The target is a nuclear transport factor 2 family protein from Gammaproteobacteria.

Target sequence: MKKLLIALTMGVLAMTTQAEKPNFDQEQIRLQLQSMGTLADQNAFEYLGRIFSDEVLVDYTSAFGGEPATVPRVELMKSWAGLLPGFDLTRHDLSNMQVTVKGNSATATADITANHYLTDLKTGEHGFWQISGEYNYELEKGANGWTIKSLTLVAGSEKGSRDVLGKAGELAKARLDRKESQKISLK

Starting minibinder sequence: SLKSKLKDILWYMVMLLGPFVKNEKDFEKIKKKLENAAKKFIKKNNLKEEDFQDILDYYIKKLREKL

Folding the sequences together gives this model.
């Protein structure tokens, strides 16, 4: 009776301790992660930077090789500002988001399809590159809410050509500067 | 191709680490990281360094342009 009771309580406890209850933290994290793609696509780097921790581990080695890097969020925003505005359009489609909260820490996964469009202004050639895979996130809760401290891309498939990346990088500063000169003042 | 893969590695390093290059000291530090990444790639794939030097030099030049 004691041994059977212990086995039953261990099994039930393990099942109940693995279940996540719906809570505010789940909703806030889902909002932050959904906004990452949209803010990147709108080149809203000030607001995009706010969803990251002060230091961010970035691991895109599955797509580009090399090594993971931990960078300050301001430098990460400068890096993406030196690329993303150079495209005519980007669209980051996130789906199938799964979030696990454990106190002030969380992990998340999402399916990602990232689309990049750039028409060559000299030749008229329509450049396109798509990469699909999975984002893996680590998050932490601080005084001002949840932020991303680790972002990993697990690359799955690609379409089109990576040639647009170098071309976009050359255009990014001028295109961002022009966009910023046209922003609406709210005074 | 192996040349295309090294180009991807070095391009990504310049894109990600370029904002750290604020002076010659920063440039030399990150230039060394590019050189080490290329050496590691060449060794891992049993390649000849001279066949990939043009690629490395191109991305070192791109890194300097961040100054």
């Amino acid at each position: 009776m004691k041994k059977l009771l212990i086995a039953l309580t261990m099994g039930v406890l393990a099942m109940t301790t693995q279940a996540e209850k719906p809570n505010f933290d789940q909703e806030q994290i889902r909002l932050q992660l959904q906004s990452m793609g949209t803010l990147a696509d709108q080149n809203a780097f000030e607001y995009l930077g706010r969803i990251f921790s002060d230091e961010v581990l970035v691991d895109y080695t599955s797509a580009f090789g090399g090594e993971p890097a931990t960078v300050p969020r301001v430098e990460l925003m400068k890096s993406w500002a030196g690329l993303l505005p150079g495209f005519d359009l980007t669209r980051h489609d996130l789906s199938n988001m799964q979030v696990t909260v454990k106190g002030n820490s969380a992990t998340a996964t999402a399916d990602i399809t990232a689309n990049h469009y750039l028409t060559d202004l000299k030749t008229g050639e329509h450049g396109f590159w798509q990469i699909s895979g999975e984002y893996n996130y680590e998050l932490e809760k601080g005084a001002n809410g949840w932020t991303i401290k680790s972002l990993t891309l697990v690359a799955g498939s690609e379409k089109g050509s990576r040639d647009v990346l170098g071309k976009a990088g050359e255009l990014a500063k001028a295109r961002l500067d022009r966009k910023e000169s046209q922003k609406i003042s709210l005074k | 191709s192996l040349k295309s893969k090294l180009k991807d590695i070095l391009w990504y390093m310049v894109m990600l680490l370029g904002p750290f290059v604020k002076n010659e000291k920063d440039f030399e530090k990150i230039k060394k990281k590019l050189e080490n990444a290329a050496k590691k790639f060449i060794k891992k794939n049993n390649l000849k360094e001279e066949d990939f030097q043009d690629i490395l030099d191109y991305y070192i030049k791109k890194l300097r342009e961040k100054l």

Every structure and every effect on binding described here is a computer prediction, and none is a measurement.

What does Lys66Phe do to the starting design? It gives a far poorer predicted binder, and the starting design remains the running best. The binder's Lys66, in helix 3, has no lasting contact with the target, yet with phenylalanine there the complex cannot be modelled reliably. No lost contact explains this, though replacing a charge with an aromatic ring may affect the binder's own fold.

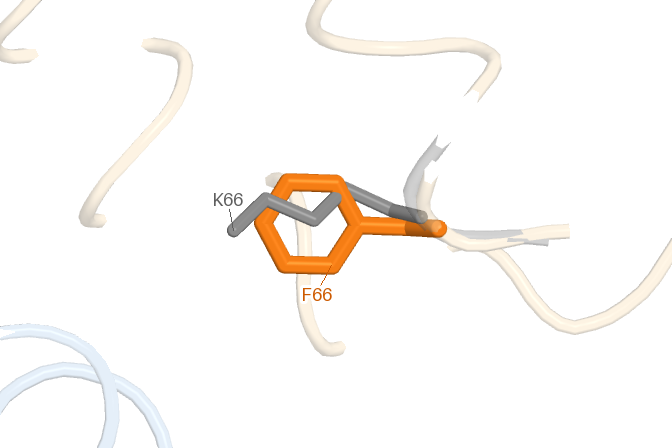
Lys66Phe, overlaid on the earlier pose, has the old side chain in gray and the new in orange, with no target residue (blue in these close-ups) near enough to draw. Dashes in these pictures mark polar contacts in a single prediction; a bond that most other predictions lack is treated as absent in the text.

How does Pro19Ala, in the binder's helix 1, fare? It is predicted to be strongly deleterious. Proline rests against the target's Glu75, Lys78 and Ser79, whereas alanine keeps Glu75 and Lys78 but loses Ser79. The binder's Tyr12 gains a hydrogen bond to the backbone of target Tyr60, which does not make up the difference.

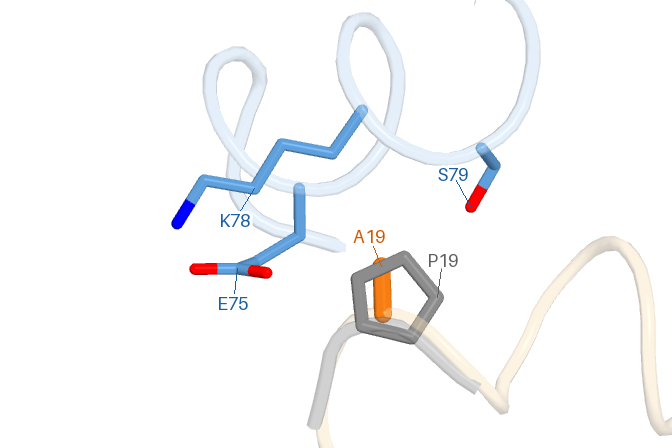
Pro19Ala is shown with target Glu75, Lys78 and Ser79.

And Pro19His, at the same position? The modelled interaction gets much weaker. Histidine hydrogen bonds to the backbone of target Lys78 and touches Lys78 and Ser79, but gives up proline's contact with Glu75. A new polar bond seems a poor exchange for the fit of the compact proline ring.

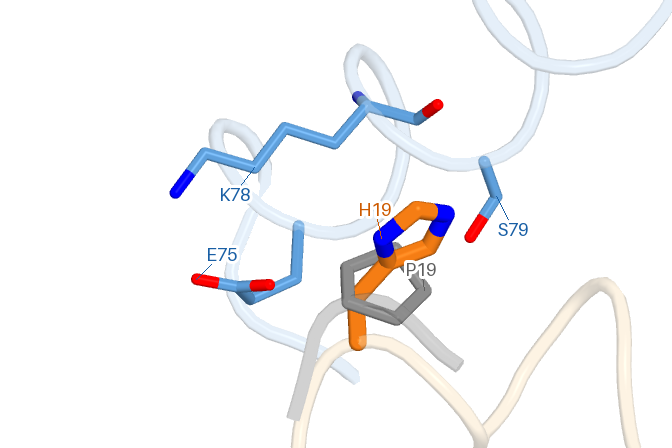
Pro19His is shown beside target Glu75, Lys78 and Ser79.

What happens with Phe20Tyr? The variant is inferior by the score. At this position in the binder's helix 1, both rings lie against target Val71, Pro72 and Glu75, so the contacts do not explain the decline. The added hydroxyl finds no hydrogen bond partner on the target and may be costly to shield from water.

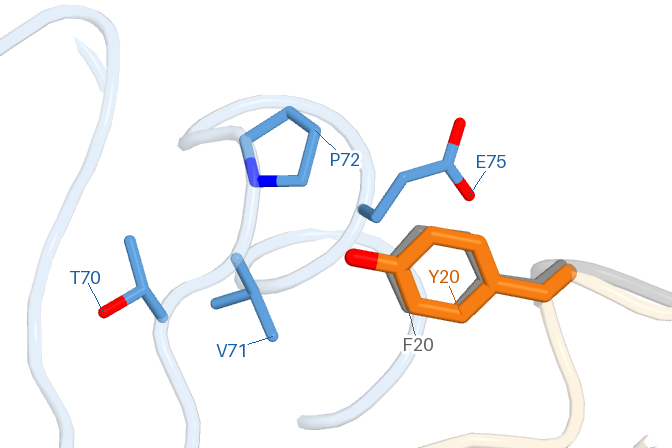
Phe20Tyr is shown with target Thr70, Val71, Pro72 and Glu75.

What comes of Trp11Met/Tyr12Thr? This is a much poorer predicted binder, with no dependable placement on the target. In the running best, the binder's Trp11 sits against target Phe64, Leu83 and Leu165, and its Tyr12 against Tyr60 and Phe64. Removing both rings from helix 1 probably strips away much of the hydrophobic contact, but the trial cannot divide the blame.

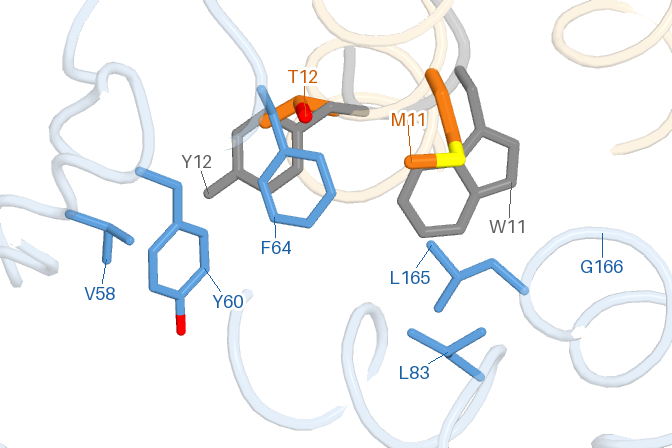
Trp11Met/Tyr12Thr is shown with target Val58, Tyr60, Phe64, Leu83, Leu165 and Gly166.

How does Leu16Gln compare with the running best? It is predicted to be highly deleterious. The backbone of this helix 1 residue hydrogen bonds to target Ser79 both before and after, so the contacts leave the result unexplained. One possibility is that a polar amide is ill suited to a spot near the target's nonpolar Val58, Ala69 and Leu76.

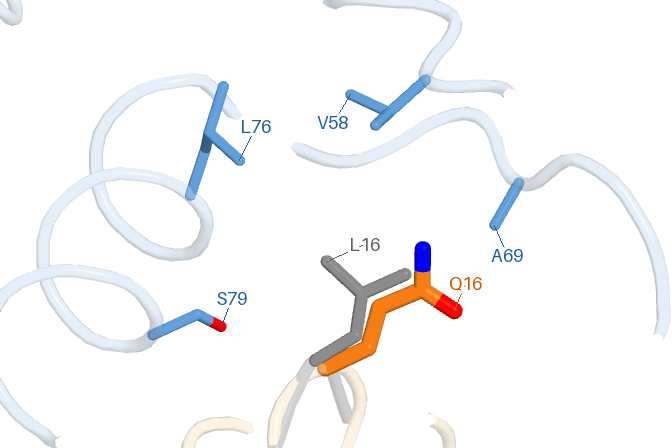
Leu16Gln is shown among target Val58, Ala69, Leu76 and Ser79.

What is the effect of Met15Gly? The modelled interaction becomes far weaker, and the binder's position is no longer well defined. Its Met15, in helix 1, leans on target Ser79 and hydrogen bonds to it through the backbone. Glycine has no side chain to fill that space and tends to destabilize helices, and either could contribute.

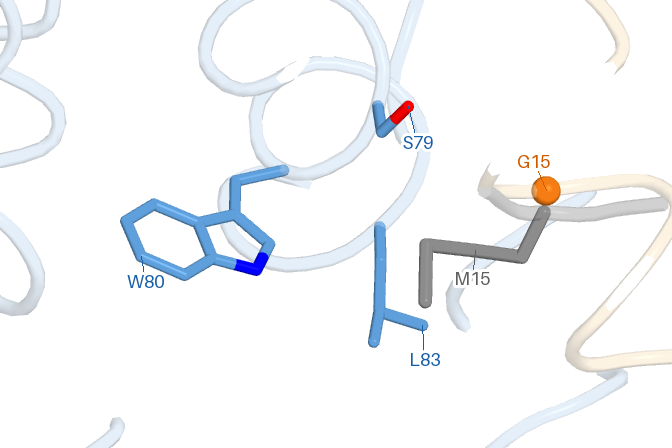
Met15Gly is shown with target Ser79, Trp80 and Leu83.

Where does Pro19Met leave the design? It is markedly inferior by the score. Methionine touches target Val71 and Glu75, abandoning proline's contacts with Lys78 and Ser79. The binder's Leu16 trades its hydrogen bond to Ser79 for contact with target Ala69 and Val71, its Phe20 loses Glu75, and its Tyr12 gains a bond to the target's Tyr60 backbone. With alanine and histidine also faring badly, proline's shape or its effect on the local backbone seems important.

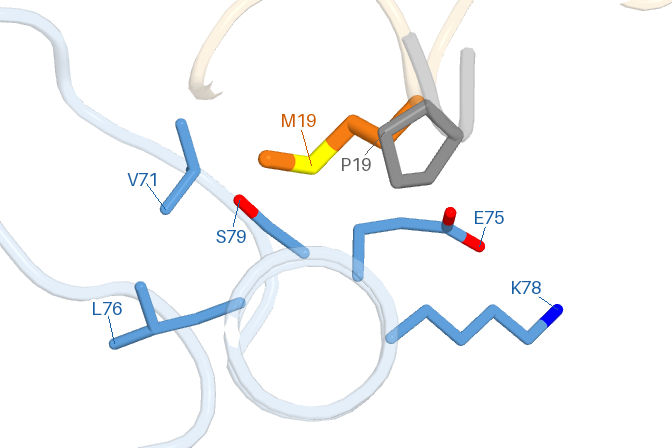
Pro19Met is shown with target Val71, Glu75, Leu76, Lys78 and Ser79.

What does Met15Phe bring? It gives a better predicted binder and becomes the running best, so subsequent trials carry it. Phenylalanine keeps methionine's packing and backbone hydrogen bond with target Ser79 and also reaches Trp80 and Leu83. The broad ring probably covers this hydrophobic patch more fully, which fits the loss with glycine. Elsewhere, the binder's Leu16 loses its bond to Ser79, and its Tyr12 gains one to the backbone of target Tyr60.

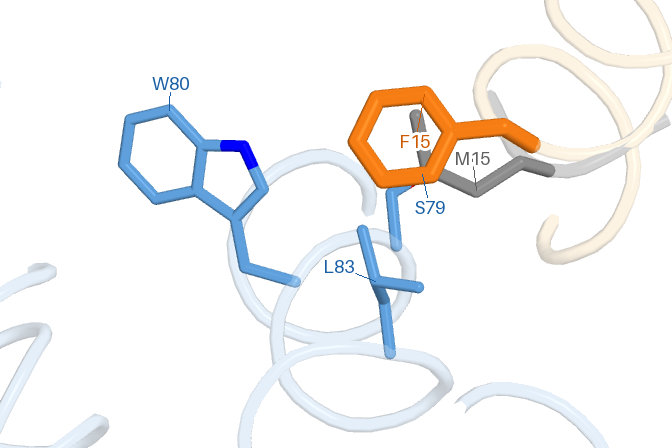
Met15Phe is shown beside target Ser79, Trp80 and Leu83.

How does Asp8Ser/Ile9Tyr turn out? The pair, in the binder's helix 1, is predicted to be strongly deleterious. Serine still touches target Phe64 and Arg162, but offers Arg162 a hydrogen bond in place of aspartate's salt bridge. Tyrosine lies over target Gly65 and Gly66 as isoleucine does, but the backbone hydrogen bond with Phe64 disappears. The weaker charge pairing, the missing bond or both could be responsible.

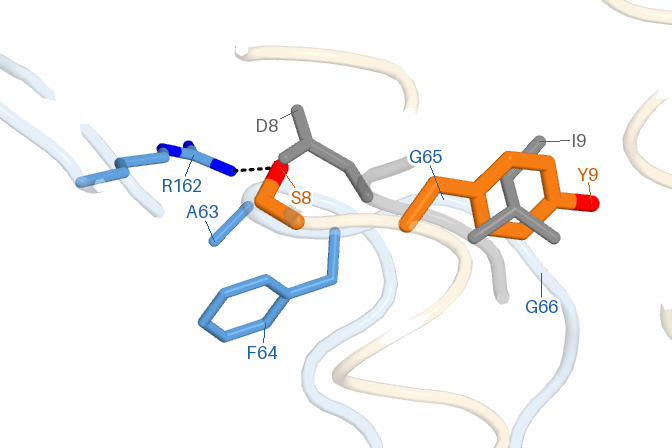
Asp8Ser/Ile9Tyr is shown with target Ala63, Phe64, Gly65, Gly66 and Arg162.

What does Lys66Phe do now that the binder has Phe15? The modelled interaction again gets weaker, though the drop is smaller than in the first trial. Neither lysine nor phenylalanine makes sustained contact with the target. The cost therefore seems indirect, perhaps arising from the binder's fold or overall charge.

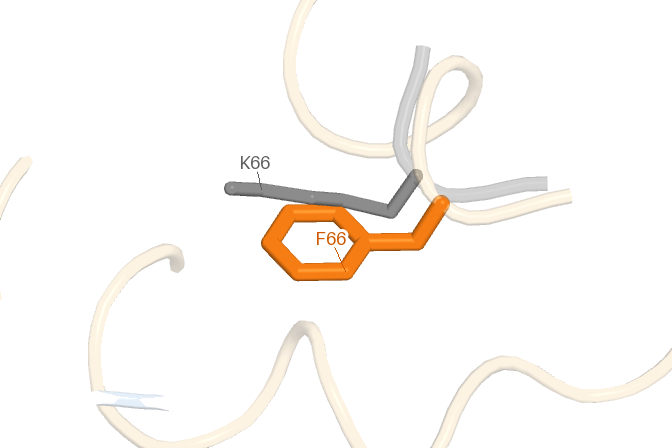
Lys66Phe is shown with no target residue close enough to draw.

What follows from Ile9Asn/Leu16Phe? The result is a far poorer predicted binder. Asparagine hydrogen bonds to the backbone of target Phe64 and Gly65 and touches both, but loses isoleucine's contact with Gly66. Phenylalanine extends leucine's contact with target Val58 to Val71 and Leu76, and its backbone bonds to Ser79.

Meanwhile, the binder's Asp8 loses contact with target Phe64, and its Tyr12 and Phe15 lose their hydrogen bonds to Tyr60 and Ser79, respectively. The new contacts may come at the price of shifting helix 1, though neither substitution can be singled out.

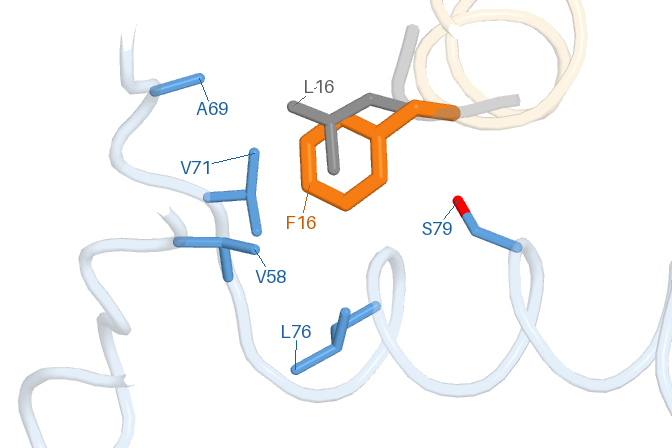
Leu16Phe is shown with target Val58, Ala69, Val71, Leu76 and Ser79.

How does the binder respond to Tyr12Glu? It is greatly inferior by the score. Tyrosine rests against target Tyr60 and Phe64 and hydrogen bonds to the Tyr60 backbone, while glutamate retains only the Phe64 contact. This site appears to suit an aromatic ring with a hydrogen bond donor at its tip, and glutamate offers neither.

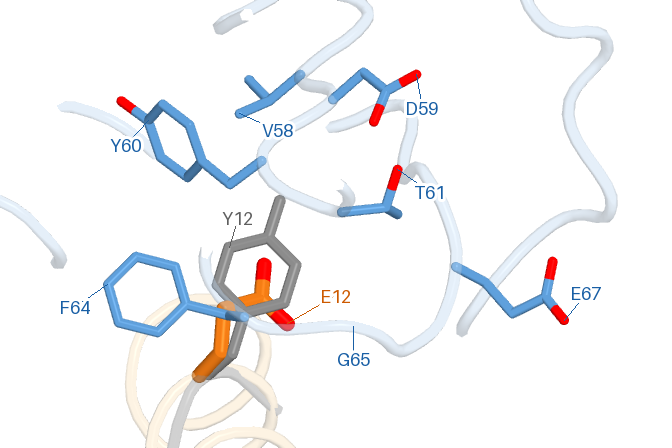
Tyr12Glu is shown with nearby target residues, including Val58, Tyr60 and Phe64.

What about Tyr12Arg/Phe20Ser? The modelled interaction is much weaker. Arginine preserves contact with target Tyr60 and Phe64 but lacks tyrosine's hydrogen bond. Serine only grazes target Glu75, leaving behind the Val71 and Pro72 contacts of phenylalanine. Both sites lose something, so either could account for the decline.

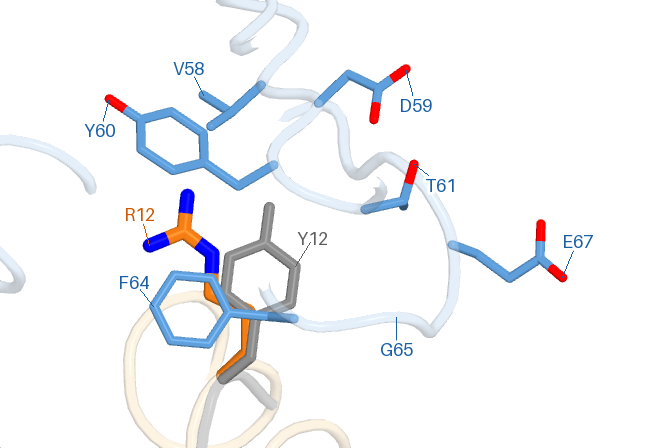
Tyr12Arg is shown with nearby target residues, including Tyr60, Thr61 and Phe64.

How does Asp8Gly/Tyr12Asp fare? It is predicted to be severely deleterious, and no convincing bound arrangement emerges. The substitutions remove the binder's salt bridge to target Arg162 and the ring that meets Tyr60 and Phe64. Glycine and aspartate are also poor helix formers. The outcome agrees with Tyr12Glu but does not isolate either change.

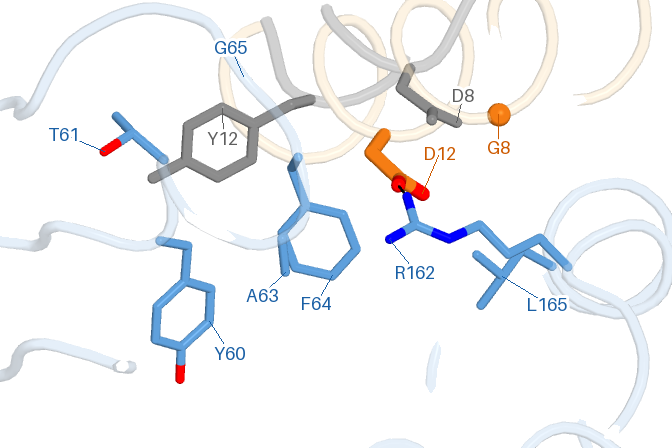
Asp8Gly/Tyr12Asp is shown with target residues including Tyr60, Phe64, Arg162 and Leu165.

What is the outcome of Leu16Ala/Phe20Glu? It makes a much poorer predicted binder. Alanine loses leucine's contact with target Val58 and merely brushes Ala69, Val71 and Ser79. Glutamate likewise skims target Thr70, Val71, Pro72 and Glu75, without phenylalanine's close fit. Lost packing and a negative charge near Glu75 are both plausible causes.

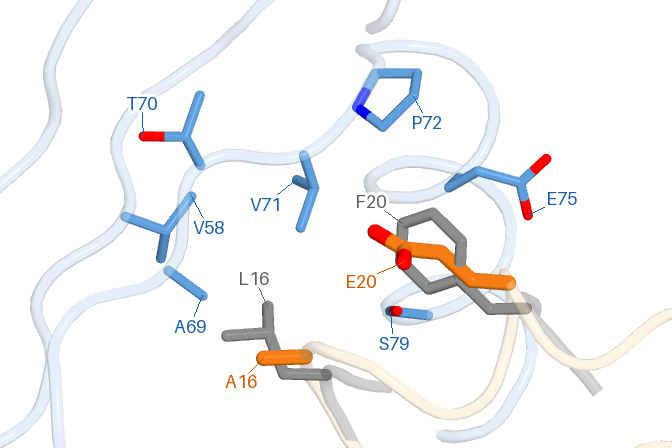
Leu16Ala/Phe20Glu is shown with target residues including Val58, Val71, Pro72 and Glu75.

What does Trp11Phe change? It is predicted to be roughly neutral and is not carried forward. Phenylalanine meets target Phe64, Leu83 and Leu165 just as tryptophan does, and the binder's Tyr58 gains a hydrogen bond to target Glu170. Either aromatic ring appears sufficient for this hydrophobic patch.

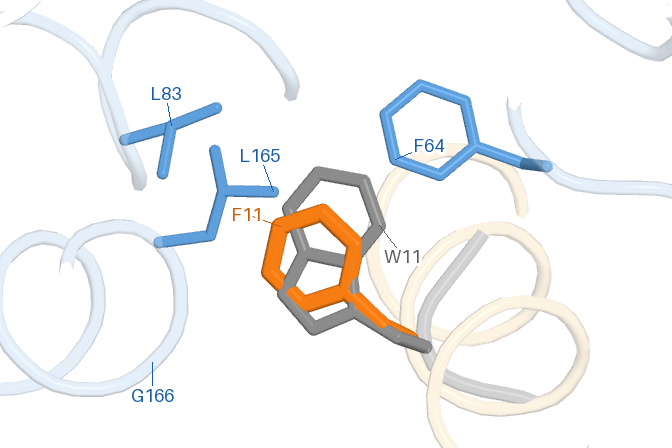
Trp11Phe is shown with target Phe64, Leu83, Leu165 and Gly166.

What results from Phe20Arg/Asp26Thr? The modelled interaction gets stronger, and this variant becomes the running best. Arginine exchanges phenylalanine's packing against target Val71, Pro72 and Glu75 for a salt bridge with Glu75 and a hydrogen bond to the Thr70 backbone. The binder's Lys22 gives up its own bridge to Glu75. Position 26, in helix 2, has no lasting target contact before or after.

A long, positively charged side chain able to reach both polar partners is a plausible source of the gain. However, neither substitution is tested alone, and removing the negative charge at position 26 may also contribute.

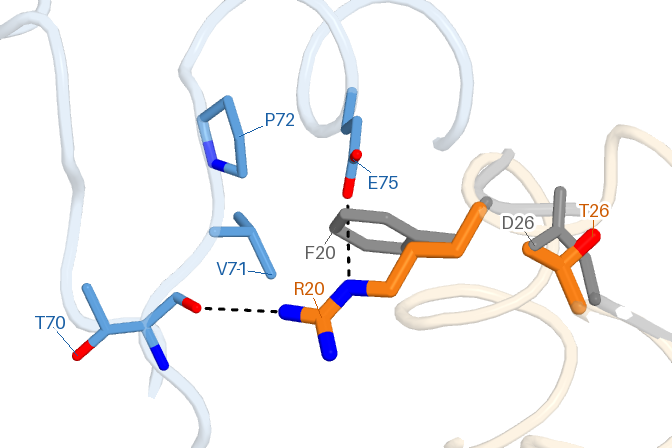
Phe20Arg/Asp26Thr is shown with target Thr70, Val71, Pro72 and Glu75.

Which design is best overall? It is the one carrying Met15Phe/Phe20Arg/Asp26Thr, a far better predicted binder than the starting design, with a confidently modelled interface.

Final sequence: SLKSKLKDILWYMVFLLGPRVKNEKTFEKIKKKLENAAKKFIKKNNLKEEDFQDILDYYIKKLREKL

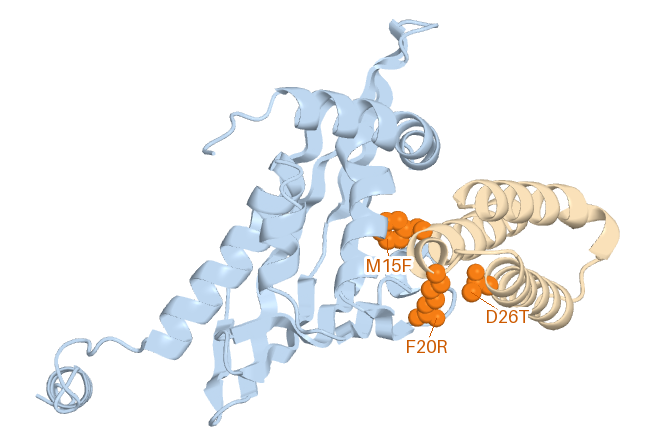
The final complex has the target in pale blue and the binder in pale orange, with side chains that differ from the start as orange spheres.

What does this target want from a binder? The predictions favor an interface carried by helix 1, with aromatic side chains at its center. Binder position 11 takes tryptophan or phenylalanine against target Phe64, Leu83 and Leu165. Position 12 favors tyrosine, which rests on target Tyr60 and Phe64 and, in the final design, hydrogen bonds to the backbone of Val58 and Tyr60. Position 15 prefers phenylalanine, reaching target Trp80 and Leu83.

Around these, the predictions favor the binder's nonpolar Leu16 against target Val58 and Val71, and its Pro19 against Glu75, Lys78 and Ser79. On the evidence of paired substitutions only, they also favor Asp8 opposite target Arg162, Ile9 along the Gly65 and Gly66 loop, and Arg20, together with Thr26, with the arginine facing Glu75. The binder's Lys40 and Lys62 form salt bridges to target Glu67 and Glu170, though their value is untested.

The predictions weigh against charge at binder position 12, glycine at 15, glutamine at 16, tyrosine at 20 and every replacement tried for Pro19. They also disfavor phenylalanine at 66, even though that position makes no lasting contact with the target.